Scientist: The target is an Imm63 family immunity protein from Enterobacterales.

Target sequence: MKTIEELRNELLRIGELLGGGTRPNHYFFIPDQPDGAATPYLEIHGKEYHFIVSERGLEIQRKATLSDDEILYWFVESDVAP

Starting minibinder: MPRRYIRARGKSYEMPSPEEVRRRARETGMSIISVLVLEAKRFAREAGIRPPFEVGRLAVEFIRVYRELERELARQ

A model of the two together, with the target as the first chain:
Amino acid sequence: MKTIEELRNELLRIGELLGGGTRPNHYFFIPDQPDGAATPYLEIHGKEYHFIVSERGLEIQRKATLSDDEILYWFVESDVAP
Amino acid sequence: MPRRYIRARGKSYEMPSPEEVRRRARETGMSIISVLVLEAKRFAREAGIRPPFEVGRLAVEFIRVYRELERELARQ
């Protein structure tokens, strides 16, 4: 299991591989709280990673996984999918 | 063992097996996702796909196919 800082570092590494210094998939930070604009963020609950989208206090989506690779994939997908 | 191909720009690329992907991750110390991103970049070069956003979408496709292969193997 990884900390949020470890996941942040891994996502930065992935972004660098994808194109080095361009746009959100290269410098994406994993937020740990909602920003009011439906930006996905992470909460760690025990051994579960929770991928959460909320807008103006309303939770729109919550996905949970035990997998380091799956949580990273969800953030990568969020950054590259229109 | 099931086999999958990624197609783009009139070219086909055979996905490495989940076992091969895991082996490369162990040998290099990279995450599974990073291994798949590098594989997608290799195919992108071969297929002439250059814009970073398109390479990113190709990488997401590689990851999705890897996950499908893992699920299929888990059912056997």

Colleague: All structures and binding effects here are computed predictions, not laboratory measurements.

Scientist: What's the binding verdict on the first round's binder mutation, V to I at position 37?

Colleague: Unfavorable: much weaker predicted binding. V37, in the binder's second helix, rests against target L17 and L18. Isoleucine also reaches target I14, but binder L38 and K41 stop packing against L17. The extra carbon may push its neighbors away.

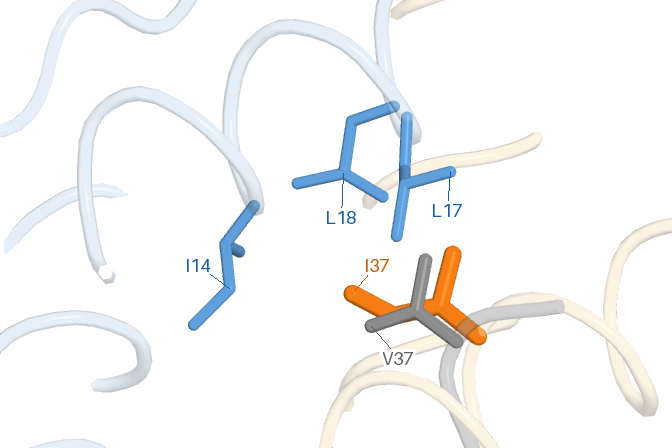
V to I at position 37, with the old side chain gray, the new one orange, and target I14, L17 and L18 blue. Dashes in these pictures mark polar contacts in a single prediction; the text goes by what most predictions agree on, which may be fewer bonds.

Scientist: Rate V to M at position 37: helps, hurts, or neutral?

Colleague: It hurts badly in the prediction. Methionine still meets target L17 and L18, and binder V55 and R57 gain contacts, so the contacts don't explain the drop. Both replacements are larger than valine, which suggests limited room.

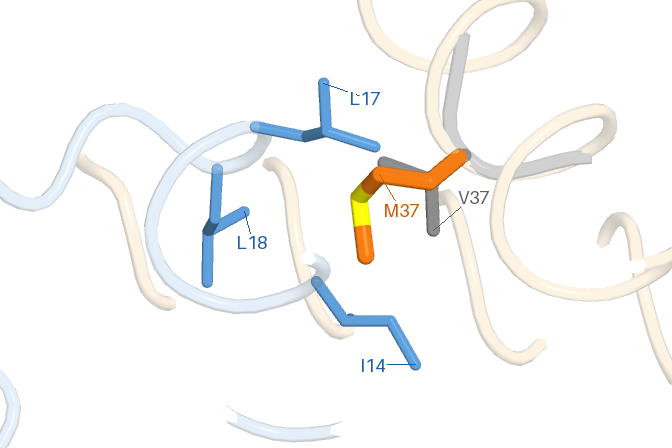
V to M at position 37, beside target I14, L17 and L18.

Scientist: What is the expected affinity change for F to Y at position 62?

Colleague: A large predicted decrease. Neither ring, in the binder's third helix, makes steady target contact, yet binder R64 loses its hydrogen bond and packing with target Y73. The added hydroxyl may disturb how the helix sits.

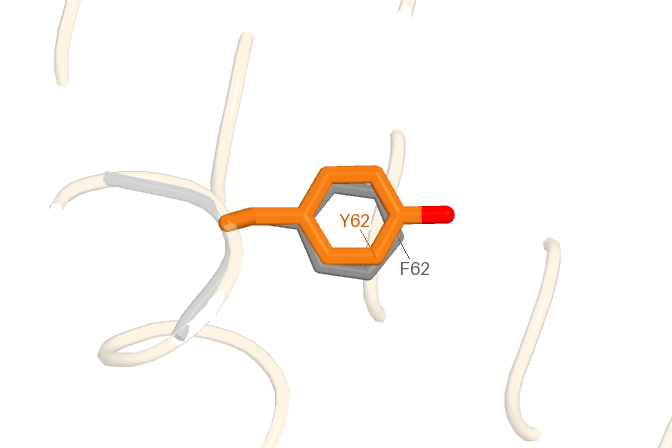
F to Y at position 62, with no target residue close enough to draw.

Scientist: What's the verdict on I to E at position 63 with R to L at position 67?

Colleague: Far weaker predicted binding. Both original residues lean on target Y73, and binder R67 forms a salt bridge with target E70. The variant cannot be placed reliably. Adding an acid and removing a positive charge probably suits this acidic surface poorly, though the mutations aren't separated.

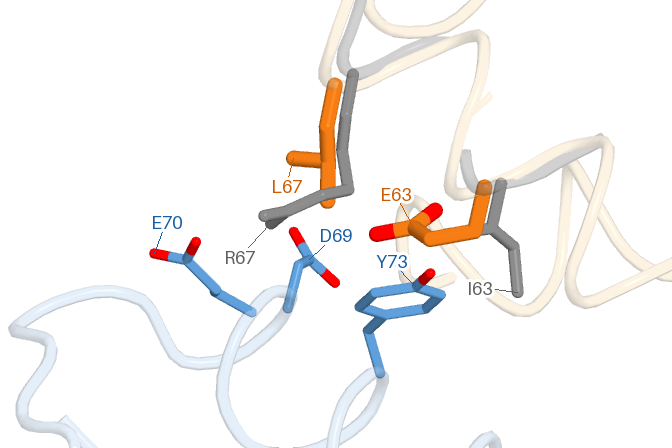
I to E at position 63 and R to L at position 67, near target D69, E70 and Y73.

Scientist: Does I to N at position 32 with I to K at position 33 help or hurt?

Colleague: It is predicted to hurt severely. In the binder's second helix, I32 touches target D69, while I33 nestles among target I14, D69 and Y73. With both made polar, the binding arrangement becomes uncertain, plausibly because hydrophobic packing is lost.

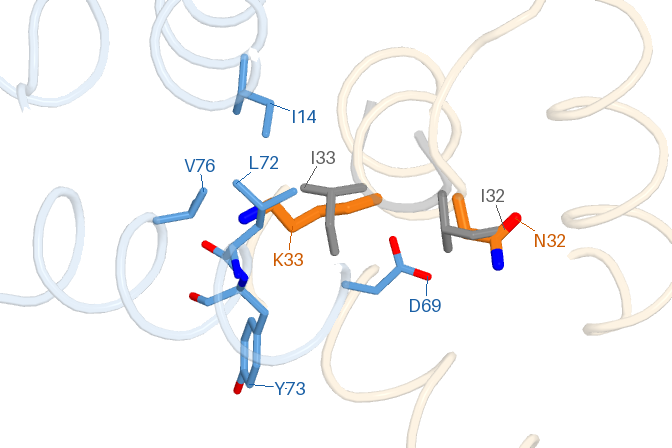
I to N at position 32 and I to K at position 33, overlaid on the earlier pose near target I14, D69 and Y73.

Scientist: How should affinity change with I to Y at position 33 and L to Q at position 38?

Colleague: A decrease is expected. Tyrosine keeps isoleucine's partners, adds target L72 and hydrogen-bonds to the backbone of target D69. However, binder position 38 loses target L17, binder I32 loses D69, and binder E70 comes near that like-charged residue. These costs may outweigh the gains.

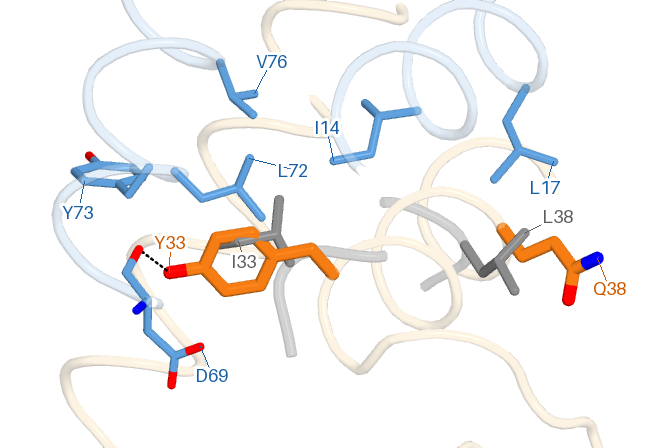
I to Y at position 33 and L to Q at position 38, with target I14, L17, D69, L72 and Y73.

Scientist: What's the binding verdict on K to L at position 41?

Colleague: Favorable: stronger predicted binding, so this becomes the working design. The second-helix lysine touches target L17 and hydrogen-bonds to its backbone. Leucine keeps only the packing, while binder I32 gains a backbone hydrogen bond to target D69. A nonpolar side chain seems to suit this leucine patch better.

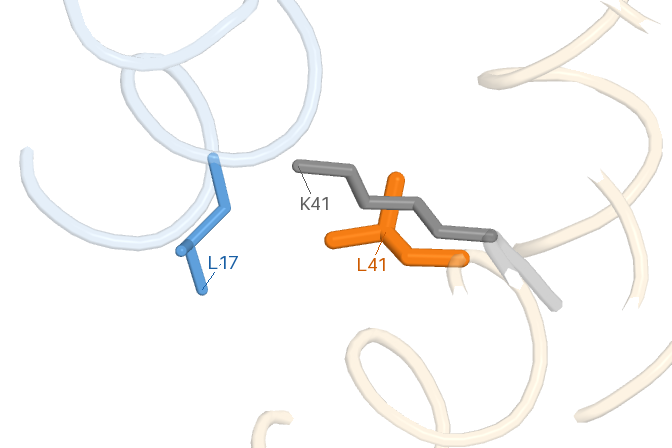
K to L at position 41, beside target L17.

Scientist: How would you rate I to L at position 33?

Colleague: It hurts modelled binding greatly. Leucine retains target I14, D69 and Y73 and adds L72, but binder I32 lets go of D69 and binder R64 loses its hydrogen bond to Y73. The two side chains are the same size, so branching probably matters.

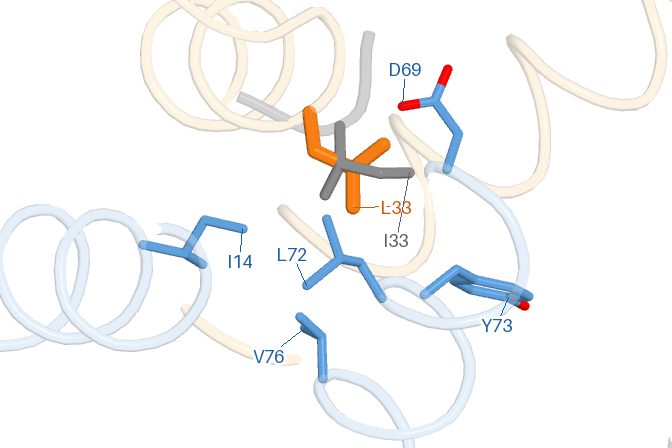
I to L at position 33, among target I14, D69, L72 and Y73.

Scientist: What affinity change is expected from K to R at position 11?

Colleague: None to speak of is predicted, so it isn't kept. This position in the binder's second strand stays positively charged, and neither residue steadily engages the target.

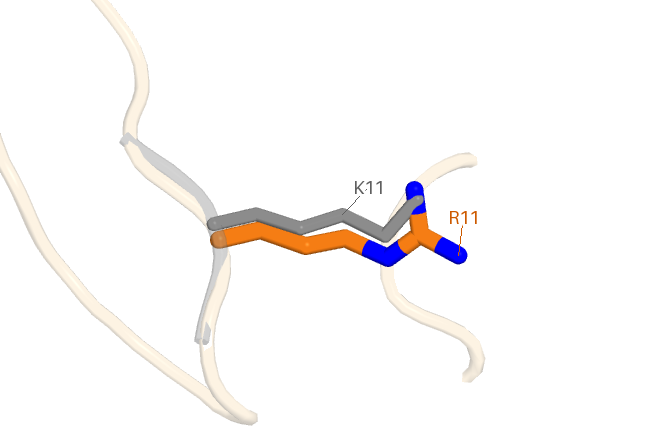
K to R at position 11, with no target residue near enough to show.

Scientist: And the verdict on F to R at position 53?

Colleague: Indifferent: no real predicted change. F53, in the binder's third helix, only grazes target V80, and arginine finds no lasting partner. There seems little to lose here, and phenylalanine stays.

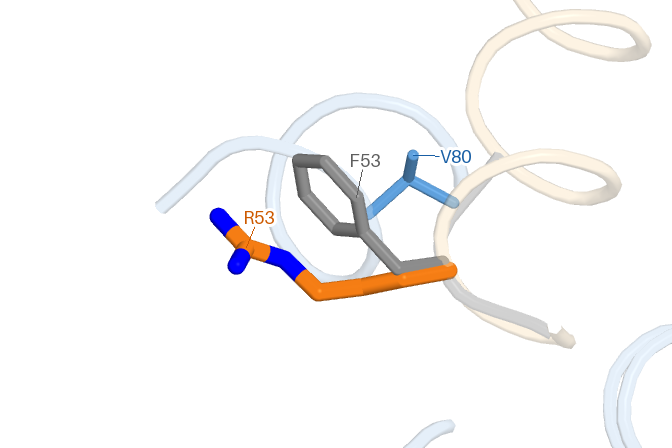
F to R at position 53, near target V80.

Scientist: Rate the round pairing I to K at position 32 with A to V at position 47.

Colleague: Neutral in the prediction, and neither carries forward. Lysine preserves the packing and backbone hydrogen bond with target D69 and adds a salt bridge. Binder I33 loses target I14, perhaps offsetting that. Binder position 47 has no steady contact either way.

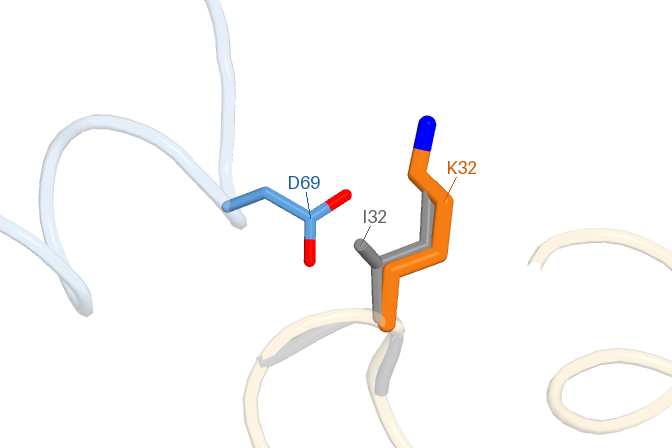
I to K at position 32, beside target D69.

Scientist: What is the expected affinity change for R to N at position 64?

Colleague: A large computed decrease. From the third helix, arginine lies against target Y73, hydrogen-bonds to it and forms a salt bridge with target E77. Asparagine retains only the hydrogen bond, suggesting that length and charge both count.

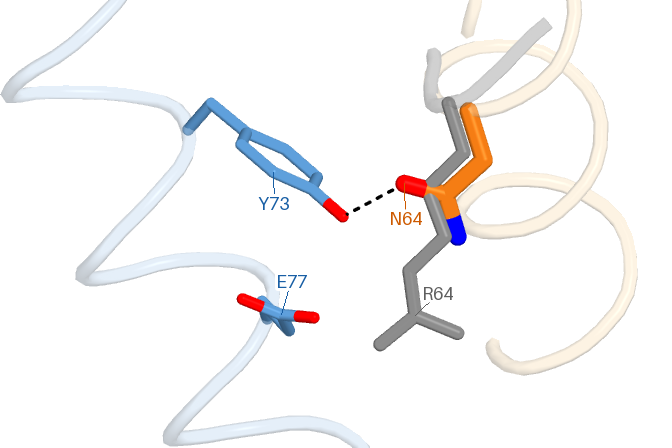
R to N at position 64, with target Y73 and E77.

Scientist: What's the verdict on P to K at position 52 with F to V at position 53?

Colleague: Predicted binding is about the same, so the working design stands. Proline brushes target L18, whereas lysine touches target G19 and hydrogen-bonds to its backbone. Valine gives up phenylalanine's faint contact with target V80. The exchange appears roughly even.

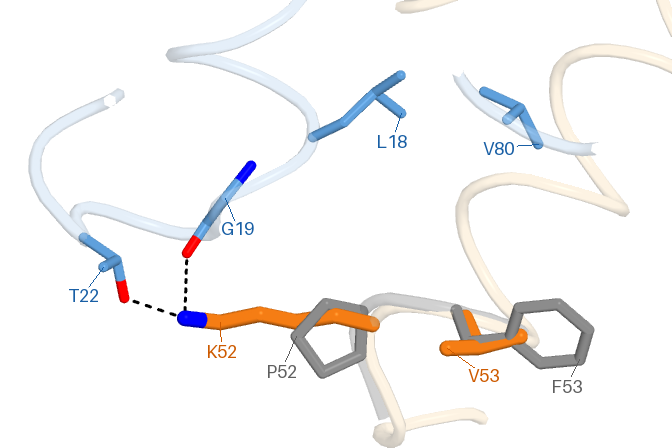
P to K at position 52 and F to V at position 53, near target L18, G19 and V80.

Scientist: I to F at position 33: helps, hurts, or neutral?

Colleague: It hurts predicted binding badly. The ring keeps target I14, D69 and Y73 and adds L72, while binder F53 and V60 gain contacts. But binder I32 loses its packing and backbone hydrogen bond with target D69. Tyrosine and leucine at position 33 also separate that pair, so isoleucine's shape may be what lets its neighbor sit close.

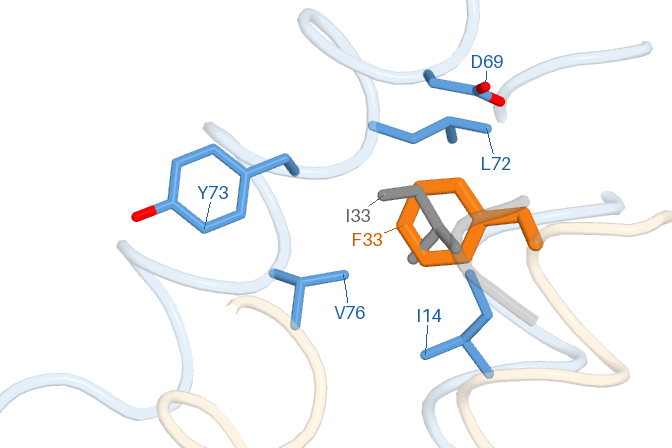
I to F at position 33, among target I14, D69, L72 and Y73.

Scientist: What is the expected affinity change for L to V at position 41 with I to Y at position 63?

Colleague: A predicted increase, and both join the working design. Binder position 41 shifts from target L17 to L18, and tyrosine extends position 63's reach from target Y73 to include D69. Binder I33 gains a backbone hydrogen bond to D69, and binder V37 and P52 pick up target I14 and G19, respectively. Binder V60 and R67 lose some packing. The fit may be better overall, but neither mutation can take sole credit.

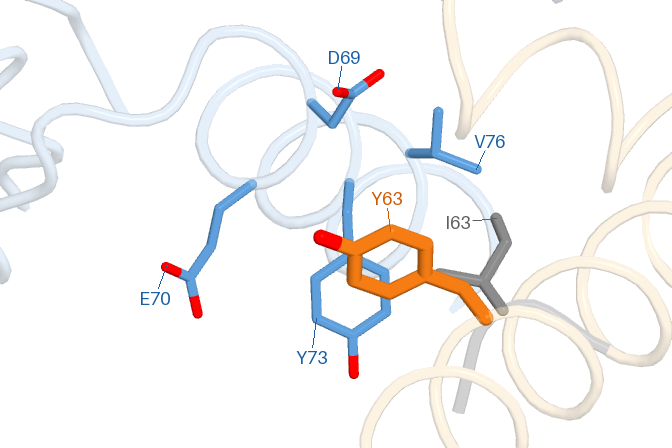
I to Y at position 63, near target D69, E70, Y73 and V76.

Scientist: What's the binding verdict on F to V at position 53 by itself?

Colleague: Indifferent: no real change is predicted, and phenylalanine stays. In the working design it now rests on target loop residues Y27 and F28. Valine touches target V80 instead, and binder P52 gains target L18. One set of hydrophobic contacts seems to replace another.

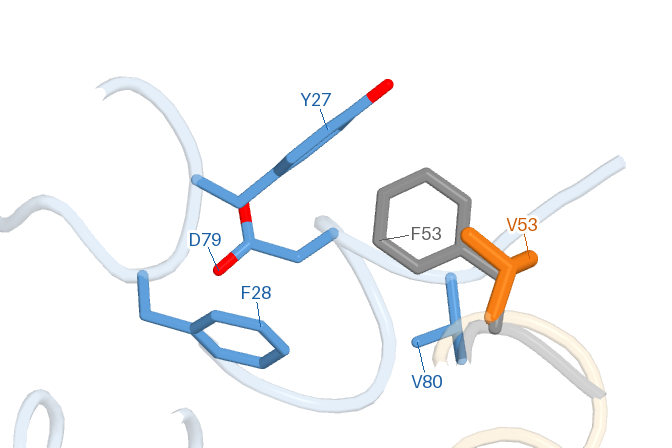
F to V at position 53, with target Y27, F28 and V80.

Scientist: Rate the round with P to Y at position 52 and A to V at position 59.

Colleague: It hurts modelled binding severely. Both sit in the third helix. Tyrosine extends proline's contact with target G19 to L18, P24 and F28. Valine, like alanine, only skims target L18, and also brushes V76. Meanwhile binder I32, I33 and F53 stop packing against target D69, Y73 and F28, respectively. The added bulk may tilt the binder away from its central contacts.

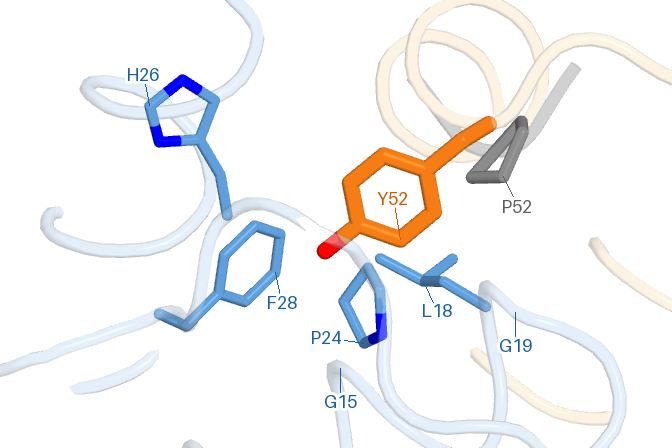
P to Y at position 52, near target L18, G19, P24 and F28.

Scientist: How should affinity change with R to H at position 64?

Colleague: A decrease is expected. Histidine keeps none of arginine's contacts with target Y73 and E77, and binder I33 also loses Y73. Shorter and mostly uncharged, histidine probably cannot span those two partners.

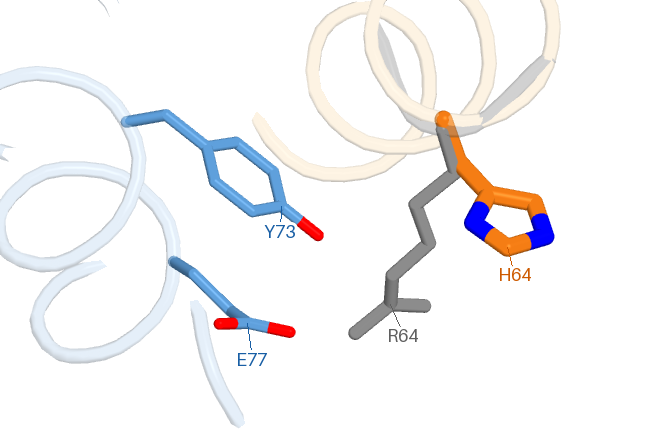
R to H at position 64, with target Y73 and E77.

Scientist: What's the verdict on I to A at position 32 with R to N at position 64?

Colleague: Unfavorable: weaker predicted binding. Alanine keeps the backbone hydrogen bond to target D69 but loses the packing. Asparagine still touches and hydrogen-bonds to target Y73, without the salt bridge to E77. Every replacement tried at position 64 loses that bridge, which suggests it matters, though alanine may contribute in this round.

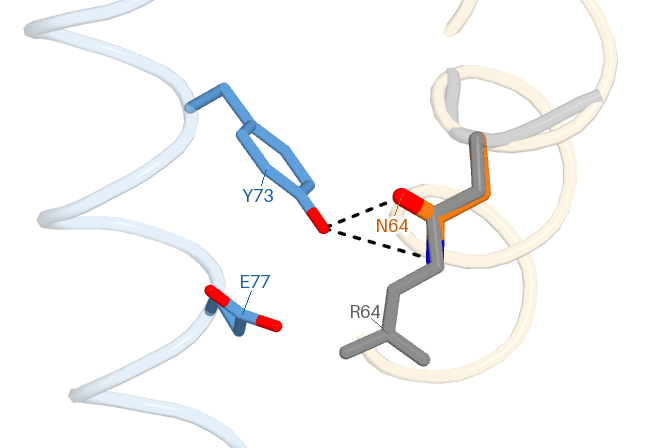
R to N at position 64, beside target Y73 and E77.

Scientist: Which design is best overall?

Colleague: The one that differs from the start by K to V at position 41 and I to Y at position 63. It is predicted to bind better than the starting design, with a confidently modelled interface.

Final sequence: MPRRYIRARGKSYEMPSPEEVRRRARETGMSIISVLVLEAVRFAREAGIRPPFEVGRLAVEFYRVYRELERELARQ

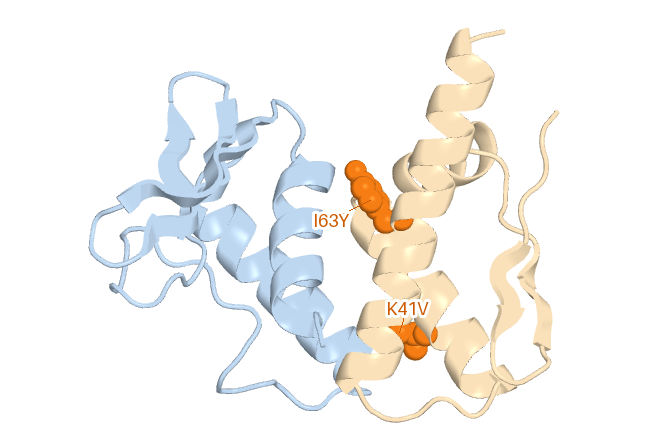
The whole final complex, with the target pale blue, the binder pale orange, and the changed side chains V41 and Y63 as orange spheres.

Scientist: So what does this target want from a binder?

Colleague: The predictions favor compact nonpolar side chains against target I14, L17 and L18: isoleucine at binder position 33, valine at 37, and leucine or valine at 41. They favor keeping the backbone of binder positions 32 and 33 within hydrogen-bonding reach of target D69. Around target Y73, they favor tyrosine at binder position 63, seen only together with V41, and arginines at 64 and 67 to pair with target E77 and E70. Binder positions 11 and 53 tolerate the mutations tried.

They disfavor larger side chains at binder position 37, leucine or rings at 33, tyrosine at 62, and shorter, uncharged residues at 64. They also count against making 32 and 33 both polar, enlarging 52 and 59 together, and placing an acid at 63 while removing the positive charge at 67.